# Editing an antibody against the phosphocarrier protein HPr

Target, HPr from Aquisphaera: METRVDADAECPAPVARREVTIVNAYGLHMRPSTRFVKLAGTFRSDVWVDFRGARANGKSLLEMTCLGAEHGTSLEIEAKGPDAEQAVAALAELVAAGFHMDDENS

Starting antibody Fv: VH: EVQLVESGPGLVQPSQSLSITCTVSGFSLDFYQIHWVRQSPGKGLEWLGVIYPVGTIYYNAAFISRLSITKDNSKSQVFFKMNSLQPNDTAVYYCDRGLNVETGEDYWGQGTLVTVSA VL: DVLMTQSPLSLPVSLGDQASISCRSSQTSVYSDGYTYLEWYLQKPGQSPKLLIYKGSNRAYGVPDRFSGSGSGTDFTLKISRVEAEDLGVYYCFQVFTPPYTFGGGTKLEIK

Co-folded model of the target and the binder:
Amino acid sequence: METRVDADAECPAPVARREVTIVNAYGLHMRPSTRFVKLAGTFRSDVWVDFRGARANGKSLLEMTCLGAEHGTSLEIEAKGPDAEQAVAALAELVAAGFHMDDENS
Amino acid sequence: EVQLVESGPGLVQPSQSLSITCTVSGFSLDFYQIHWVRQSPGKGLEWLGVIYPVGTIYYNAAFISRLSITKDNSKSQVFFKMNSLQPNDTAVYYCDRGLNVETGEDYWGQGTLVTVSA
Amino acid sequence: DVLMTQSPLSLPVSLGDQASISCRSSQTSVYSDGYTYLEWYLQKPGQSPKLLIYKGSNRAYGVPDRFSGSGSGTDFTLKISRVEAEDLGVYYCFQVFTPPYTFGGGTKLEIK
């Protein structure tokens, strides 16, 4: 008979990933990064963004801006935690909507 | 300033539907999820569901057969509809912006009392 | 569903006392990432609940440092080092580990 003696058994945290393309004209500068970070902060999961071998904390404005991702380039969003799938879905939609940066379409 | 205000009918007859509107100000529904919670003497606080910025919804399974949450981001409104009310659905119903883990802030509406009469 | 059990149901105190409120979950609130997905709320009479603690031990904005959260796995504690009159009300734990998210039954902190 197997007896469980570990009262603090851990479960694997859910993980979600999604590739997205930058569609706003000036790419991932301060203003879109601010919007990304704001939205990411509403999720309890950790969020990371990978771009050309660089990895940024998706809740850090400085790290996100430093990625320097340009129009037409692709990012990978990764989230880990209880709301990981919802975080990735929301953040991918924000990126696909050009971060709601209406003034970068002209 | 961030505000959430629930507007509901007050009194509902058994088997009727409940509709509550949560009107928000000081933030955009493009960037924040809205949770619904109710509080009753018999069951305490119960989480009912969430609508995410992109419009996807996660319902508490206990309510999924009779609950619908929708929103209109351009009007800053979230709509809560629950069918087939019974007296044990009498509760204060809240909308809640949810925790932002970077700011450490949460915001709740004042709540609206819904009484289901016999 | 995750059942959250709080004790005591009522906690009478004198102002200046230390208070300790317990919450137990029917399954773990900790993932392999090491974070505790457990929150504490205070509801004062006539008010909506207000966040005190998130991720097990982080104080919410504006919450004084006399409030502390601790615990892991299935056992969690909220401590108040010196109770003040503004601290009176009902305290709820809330798990956000797995939907549906669930509240504890509440602990009423009141004057002896």

The site combines a helical stretch around target K38 and T42, the adjoining R44 and D46, a loop around C11, and the region from K80 to E93. Antibody residues are marked heavy or light and numbered sequentially along each chain; all others belong to the target. The structures and binding effects described here are computed, and only experiments could confirm them.

## Design 1: heavy L99Q

Heavy L99, in CDR-H3, only grazes G41, T42 and R44. With glutamine there, the antibody is predicted to bind more weakly than the starting design, which remains the running best.

Glutamine grazes the same residues, while light Y37 loses its packing on R44. The contacts explain little, but a polar amide may fit poorly here.

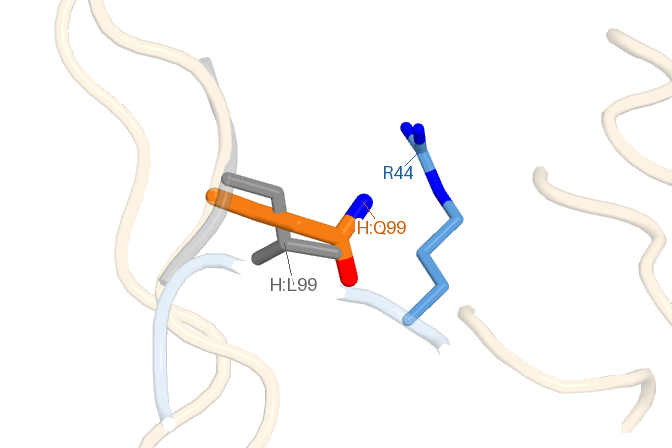
Heavy L99Q beside target R44, with the old side chain gray, the new one orange and the target blue. Dashes in these pictures mark polar contacts in a single prediction; only those that persist from model to model count as bonds in the text.

## Design 2: light Y35H

Light Y35, in CDR-L1, packs on D46. The modelled interface improves with histidine, and this becomes the running best.

Histidine hydrogen-bonds to D46, and light D33 gains packing on K80. The smaller ring probably places a donor where the carboxylate can use it.

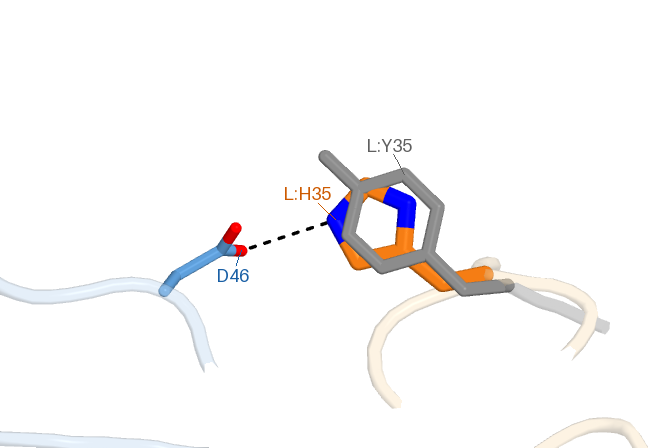
Light Y35H with target D46.

## Design 3: heavy F31L and light Y31V

Heavy F31, in CDR-H1, packs on R35, K38 and L94. Light Y31 lies against C11 through P14 and against P82. The calculation disfavors the pair, so it is dropped.

Leucine merely brushes the target and valine packs only on A13, although light T28 gains a hydrogen bond to the A9 backbone. Thinner packing in both places may contribute, but neither edit can be singled out.

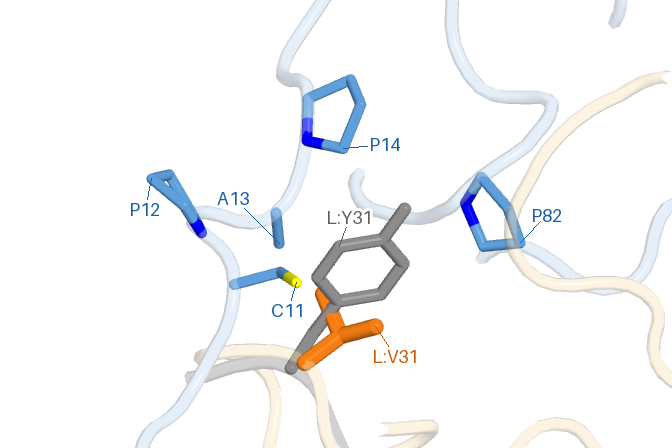
Light Y31V with target C11, P12, A13, P14 and P82.

## Design 4: light H35Y/F97V

Light H35 hydrogen-bonds to D46, while light F97, in CDR-L3, scarcely reaches P82. These edits are predicted to impair binding and are not kept.

The restored tyrosine loses the bond, and valine adds little. The pose shifts: heavy Y58 gains a hydrogen bond to Q86, but light Y31 leaves C11, A13 and P14. The result agrees with a preference for histidine opposite D46, though F97V may also matter.

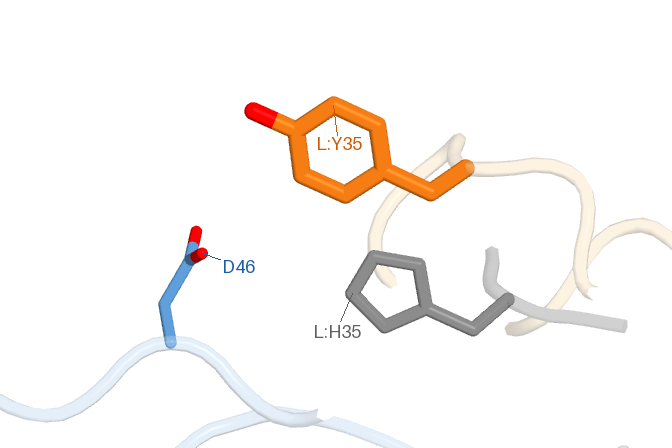
Light H35Y with target D46.

## Design 5: heavy L99Q/V101Y

Heavy L99 has only glancing contacts. Heavy V101 makes a backbone-to-backbone hydrogen bond with G41 and packs on G41, R44 and K59. The modelled interface deteriorates, leaving the running best in place.

Both new side chains pack on R44 and hydrogen-bond to it. However, the G41 backbone bond disappears, as does the bond from light K55 to the R44 backbone. New side-chain bonds apparently fail to repay the disruption, although L99Q was already disfavored alone.

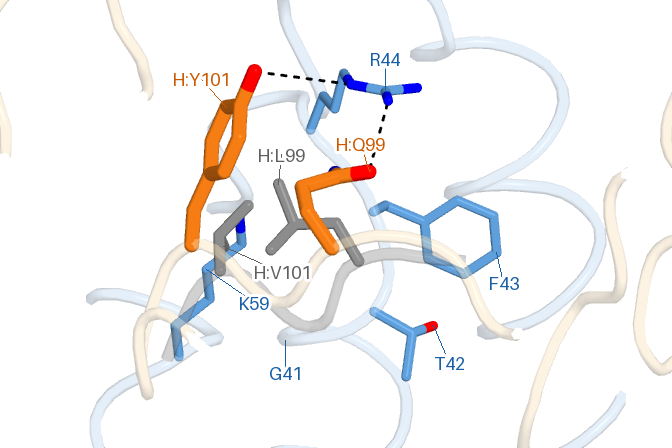
Heavy L99Q/V101Y with target G41, T42, F43, R44 and K59.

## Design 6: heavy V101T/E102L

Heavy V101 holds the G41 backbone, and neighboring heavy E102 packs on K59 without a salt bridge. This design is predicted to bind more tightly and takes over as the running best.

Threonine keeps the backbone bond and adds hydrogen bonds to the G41 backbone and K59. Leucine packs on V37, G41 and K59. Elsewhere, heavy F31 gains contacts with L39 and T42, and heavy L99 packs on R44. Threonine offers valine's shape plus a hydroxyl, while leucine covers nonpolar surface; either or both could supply the gain.

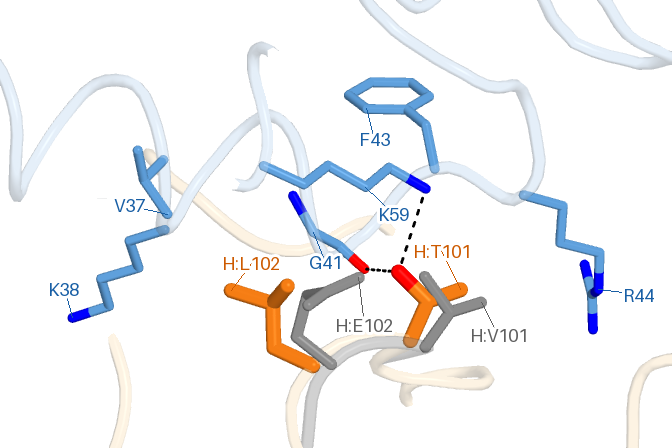
Heavy V101T/E102L with target V37, K38, G41, F43, R44 and K59.

## Design 7: light S32N/Y37E

Light S32 hydrogen-bonds to the backbones of C11 and A13, and light Y37 packs on R44 and P82. Predicted binding is about the same, and the edits are not adopted.

Asparagine keeps the C11 bond and packs on E10 through P12, but loses the A13 bond. Glutamate packs only on P82, forming no salt bridge with R44, and light K55 loses its salt bridge with D46. Gains and losses may cancel.

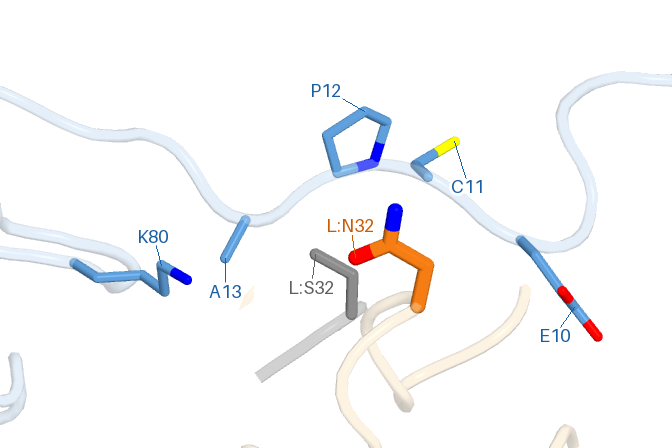
Light S32N with target E10, C11, P12, A13 and K80.

## Design 8: heavy Y52G and light S32T

Heavy Y52, in CDR-H2, packs on F43 and Q86, while light S32 bonds to C11 and A13. The calculation shows no clear preference, so the running best stands.

Glycine hardly meets Q86, and threonine has no lasting contact. In a shifted pose, heavy Q33 packs on F43 and hydrogen-bonds to D83, which may offset the losses.

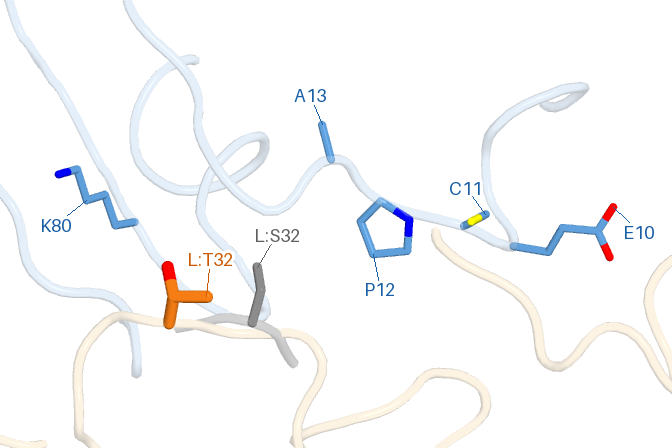
Light S32T with target E10, C11, P12, A13 and K80.

## Design 9: light V30R/S32G

Light V30 packs on E10 and, like light S32, pairs with the C11 backbone. S32 also bonds to A13. The modelled interface is essentially unchanged in quality, and neither edit is retained.

Arginine adds a salt bridge with E10, while glycine gives up the A13 bond. Both C11 backbone bonds survive. A salt bridge on a flexible loop may be worth little in competition with water.

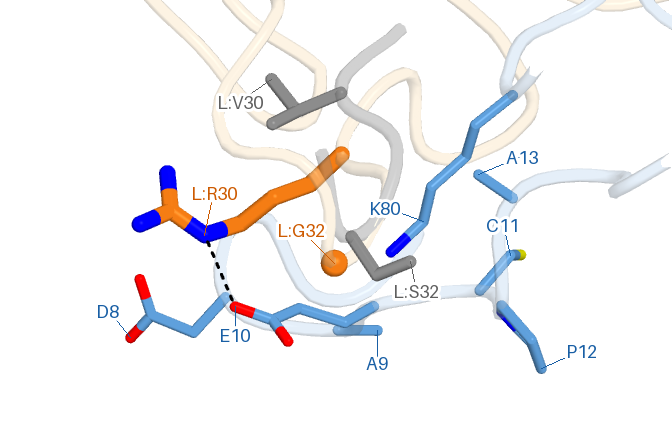
Light V30R/S32G with target D8 through A13 and K80.

## Design 10: heavy V54L/Y58D

In CDR-H2, heavy V54 packs on A90 and E93, and heavy Y58 just brushes Q86. The pair is predicted to improve binding and is carried forward.

Leucine extends the packing to A89, while aspartate makes no stable contact. Heavy Q33 and T56 gain hydrogen bonds to D83 and Q86, respectively, though heavy F31, Y52 and P53 each lose some packing. Leucine plausibly covers the alanine-rich helix better, but removing the tyrosine could also help the loop settle.

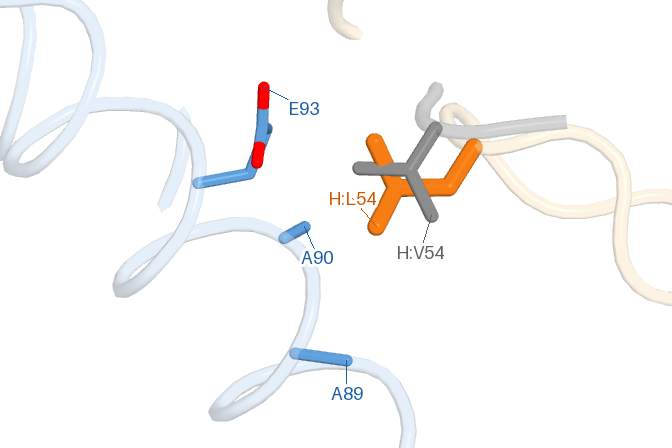
Heavy V54L with target A89, A90 and E93.

## Design 11: light Y31S

Light Y31 packs on C11, A13, P14, G81 and P82. Serine leaves predicted binding much as it was and is not kept.

It packs only on A13, but light D33 gains a salt bridge with K80 and no longer crowds the like-charged D46. The ring appears dispensable, perhaps because its neighbors adjust.

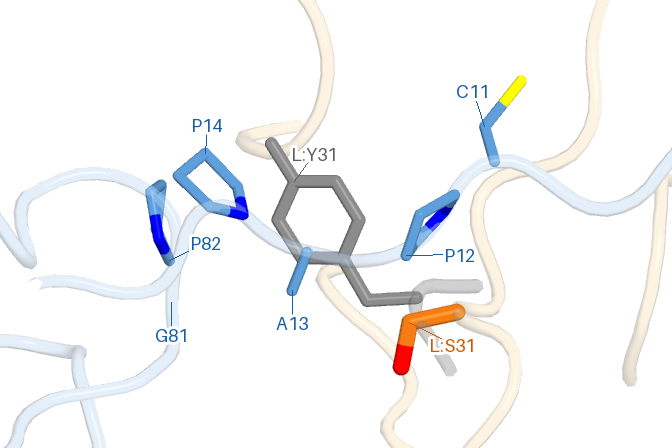
Light Y31S with target C11 through P14, G81 and P82.

## Design 12: heavy F31D/I34V

Heavy F31 packs on K38 and L39, and its backbone hydrogen-bonds to T42. Heavy I34 has no persistent target contact. The pair is neither favored nor disfavored by the calculation, and the running best holds.

Aspartate keeps only the T42 bond, and valine stays off the target. The backbone interaction may matter more here than the ring.

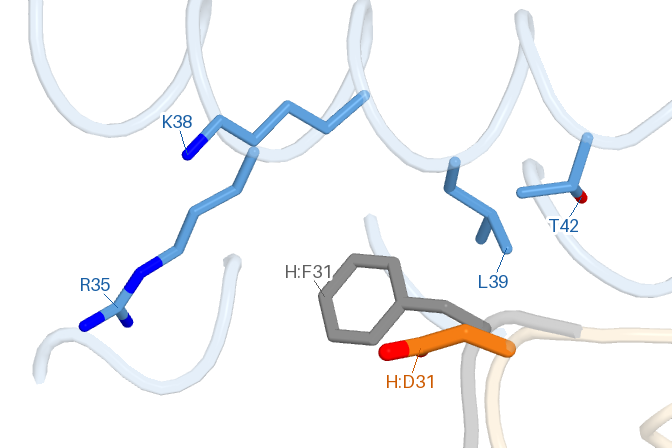
Heavy F31D with target R35, K38, L39 and T42.

## Design 13: light D33P

Light D33 packs on A13 and K80 but sits near the negative charge of D46. Proline makes little difference to predicted binding and is set aside.

It has no lasting target contact, and the backbone-directed bonds from light S32 to C11 and A13, and from light K55 to R44, are lost. Relief of charge repulsion may balance these losses.

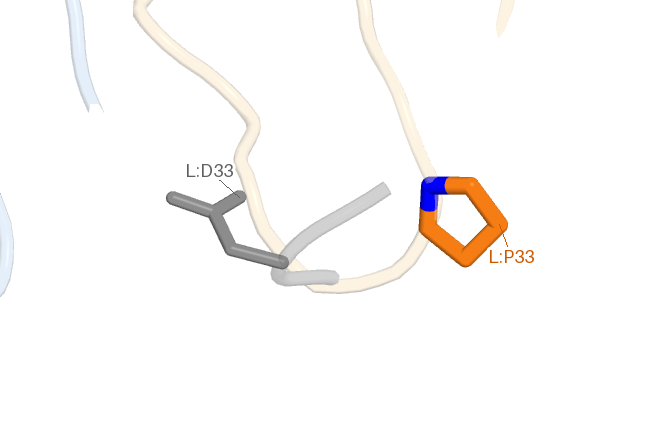
Light D33P, with the old binder laid onto the new pose and no target residue near enough to draw.

## Design 14: heavy Y52F/L99V

Heavy Y52 packs on Q86, and heavy L99 on R44. The modelled interface comes out about level with the running best, which is retained.

Both contacts persist, and phenylalanine also reaches D83. Heavy T101 gains a hydrogen bond to the F43 backbone, while heavy T56 loses its bond to Q86. Nonpolar replacements seem tolerated at both positions.

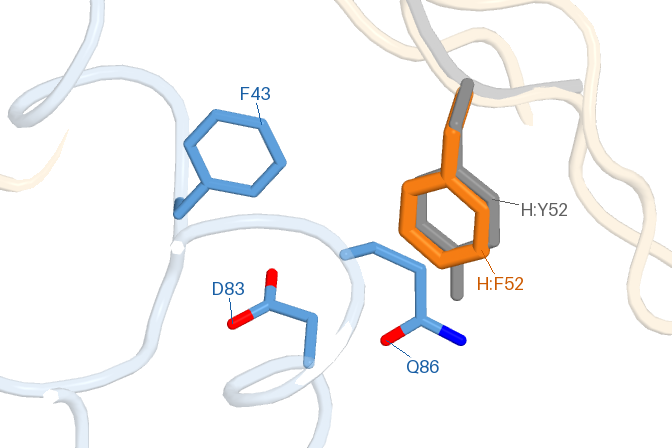
Heavy Y52F with target F43, D83 and Q86.

## Design 15: heavy F31D and light Y31H

Heavy F31 contacts K38, L39 and T42, while light Y31 spans the C11 loop, G81 and P82. Predicted binding hardly moves, and the edits are not taken up.

Aspartate keeps the backbone bond to T42, and histidine packs only on A13. Both large aromatic side chains can evidently go together, so their loss alone is unlikely to explain design 3.

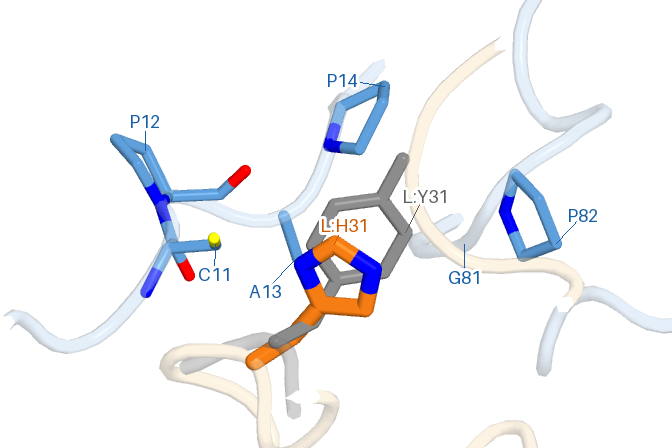
Light Y31H with target C11 through P14, G81 and P82.

## The overall best

Design 10 is the overall best, combining light Y35H with heavy V54L/Y58D/V101T/E102L. It is predicted to bind far more tightly than the start, with a confidently modelled interface.

Final sequence: VH: EVQLVESGPGLVQPSQSLSITCTVSGFSLDFYQIHWVRQSPGKGLEWLGVIYPLGTIDYNAAFISRLSITKDNSKSQVFFKMNSLQPNDTAVYYCDRGLNTLTGEDYWGQGTLVTVSA VL: DVLMTQSPLSLPVSLGDQASISCRSSQTSVYSDGHTYLEWYLQKPGQSPKLLIYKGSNRAYGVPDRFSGSGSGTDFTLKISRVEAEDLGVYYCFQVFTPPYTFGGGTKLEIK

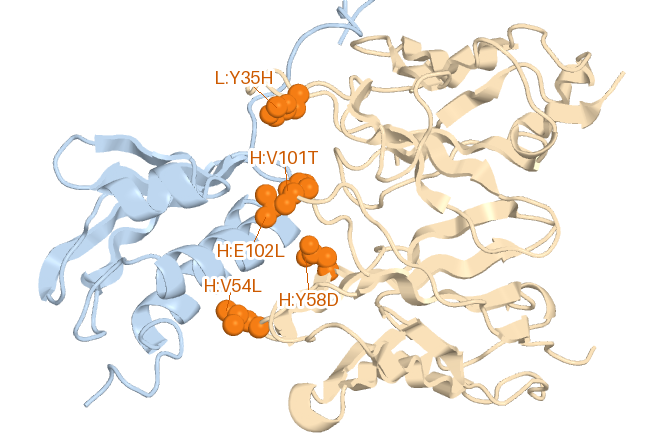
The final complex, with the target pale blue, the binder pale orange and side chains that differ from the start as orange spheres.

## What this target wants

The modelled interface centers on G41 through D46. Heavy Q33 and the backbone of heavy 31 bond to T42, while light E39 forms a salt bridge with R44 amid packing from heavy L99, light Y37 and light V96.

The predictions favor histidine at light 35 to hydrogen-bond with D46. They also favor a small hydroxyl side chain at heavy 101 together with leucine at heavy 102, covering V37, G41 and K59. Leucine at heavy 54, against A89, A90 and E93, is favored in company with aspartate at heavy 58. Only the histidine's benefit is isolated.

The calculations argue against glutamine at heavy 99, where leucine or valine serves, and against a return to tyrosine at light 35. Tyrosine at heavy 101 and the heavy F31L and light Y31V pair also appear in disfavored designs. Position 31 of either chain and light 30 through 33 otherwise tolerate several substitutions, and adding a salt bridge there brings no clear predicted gain.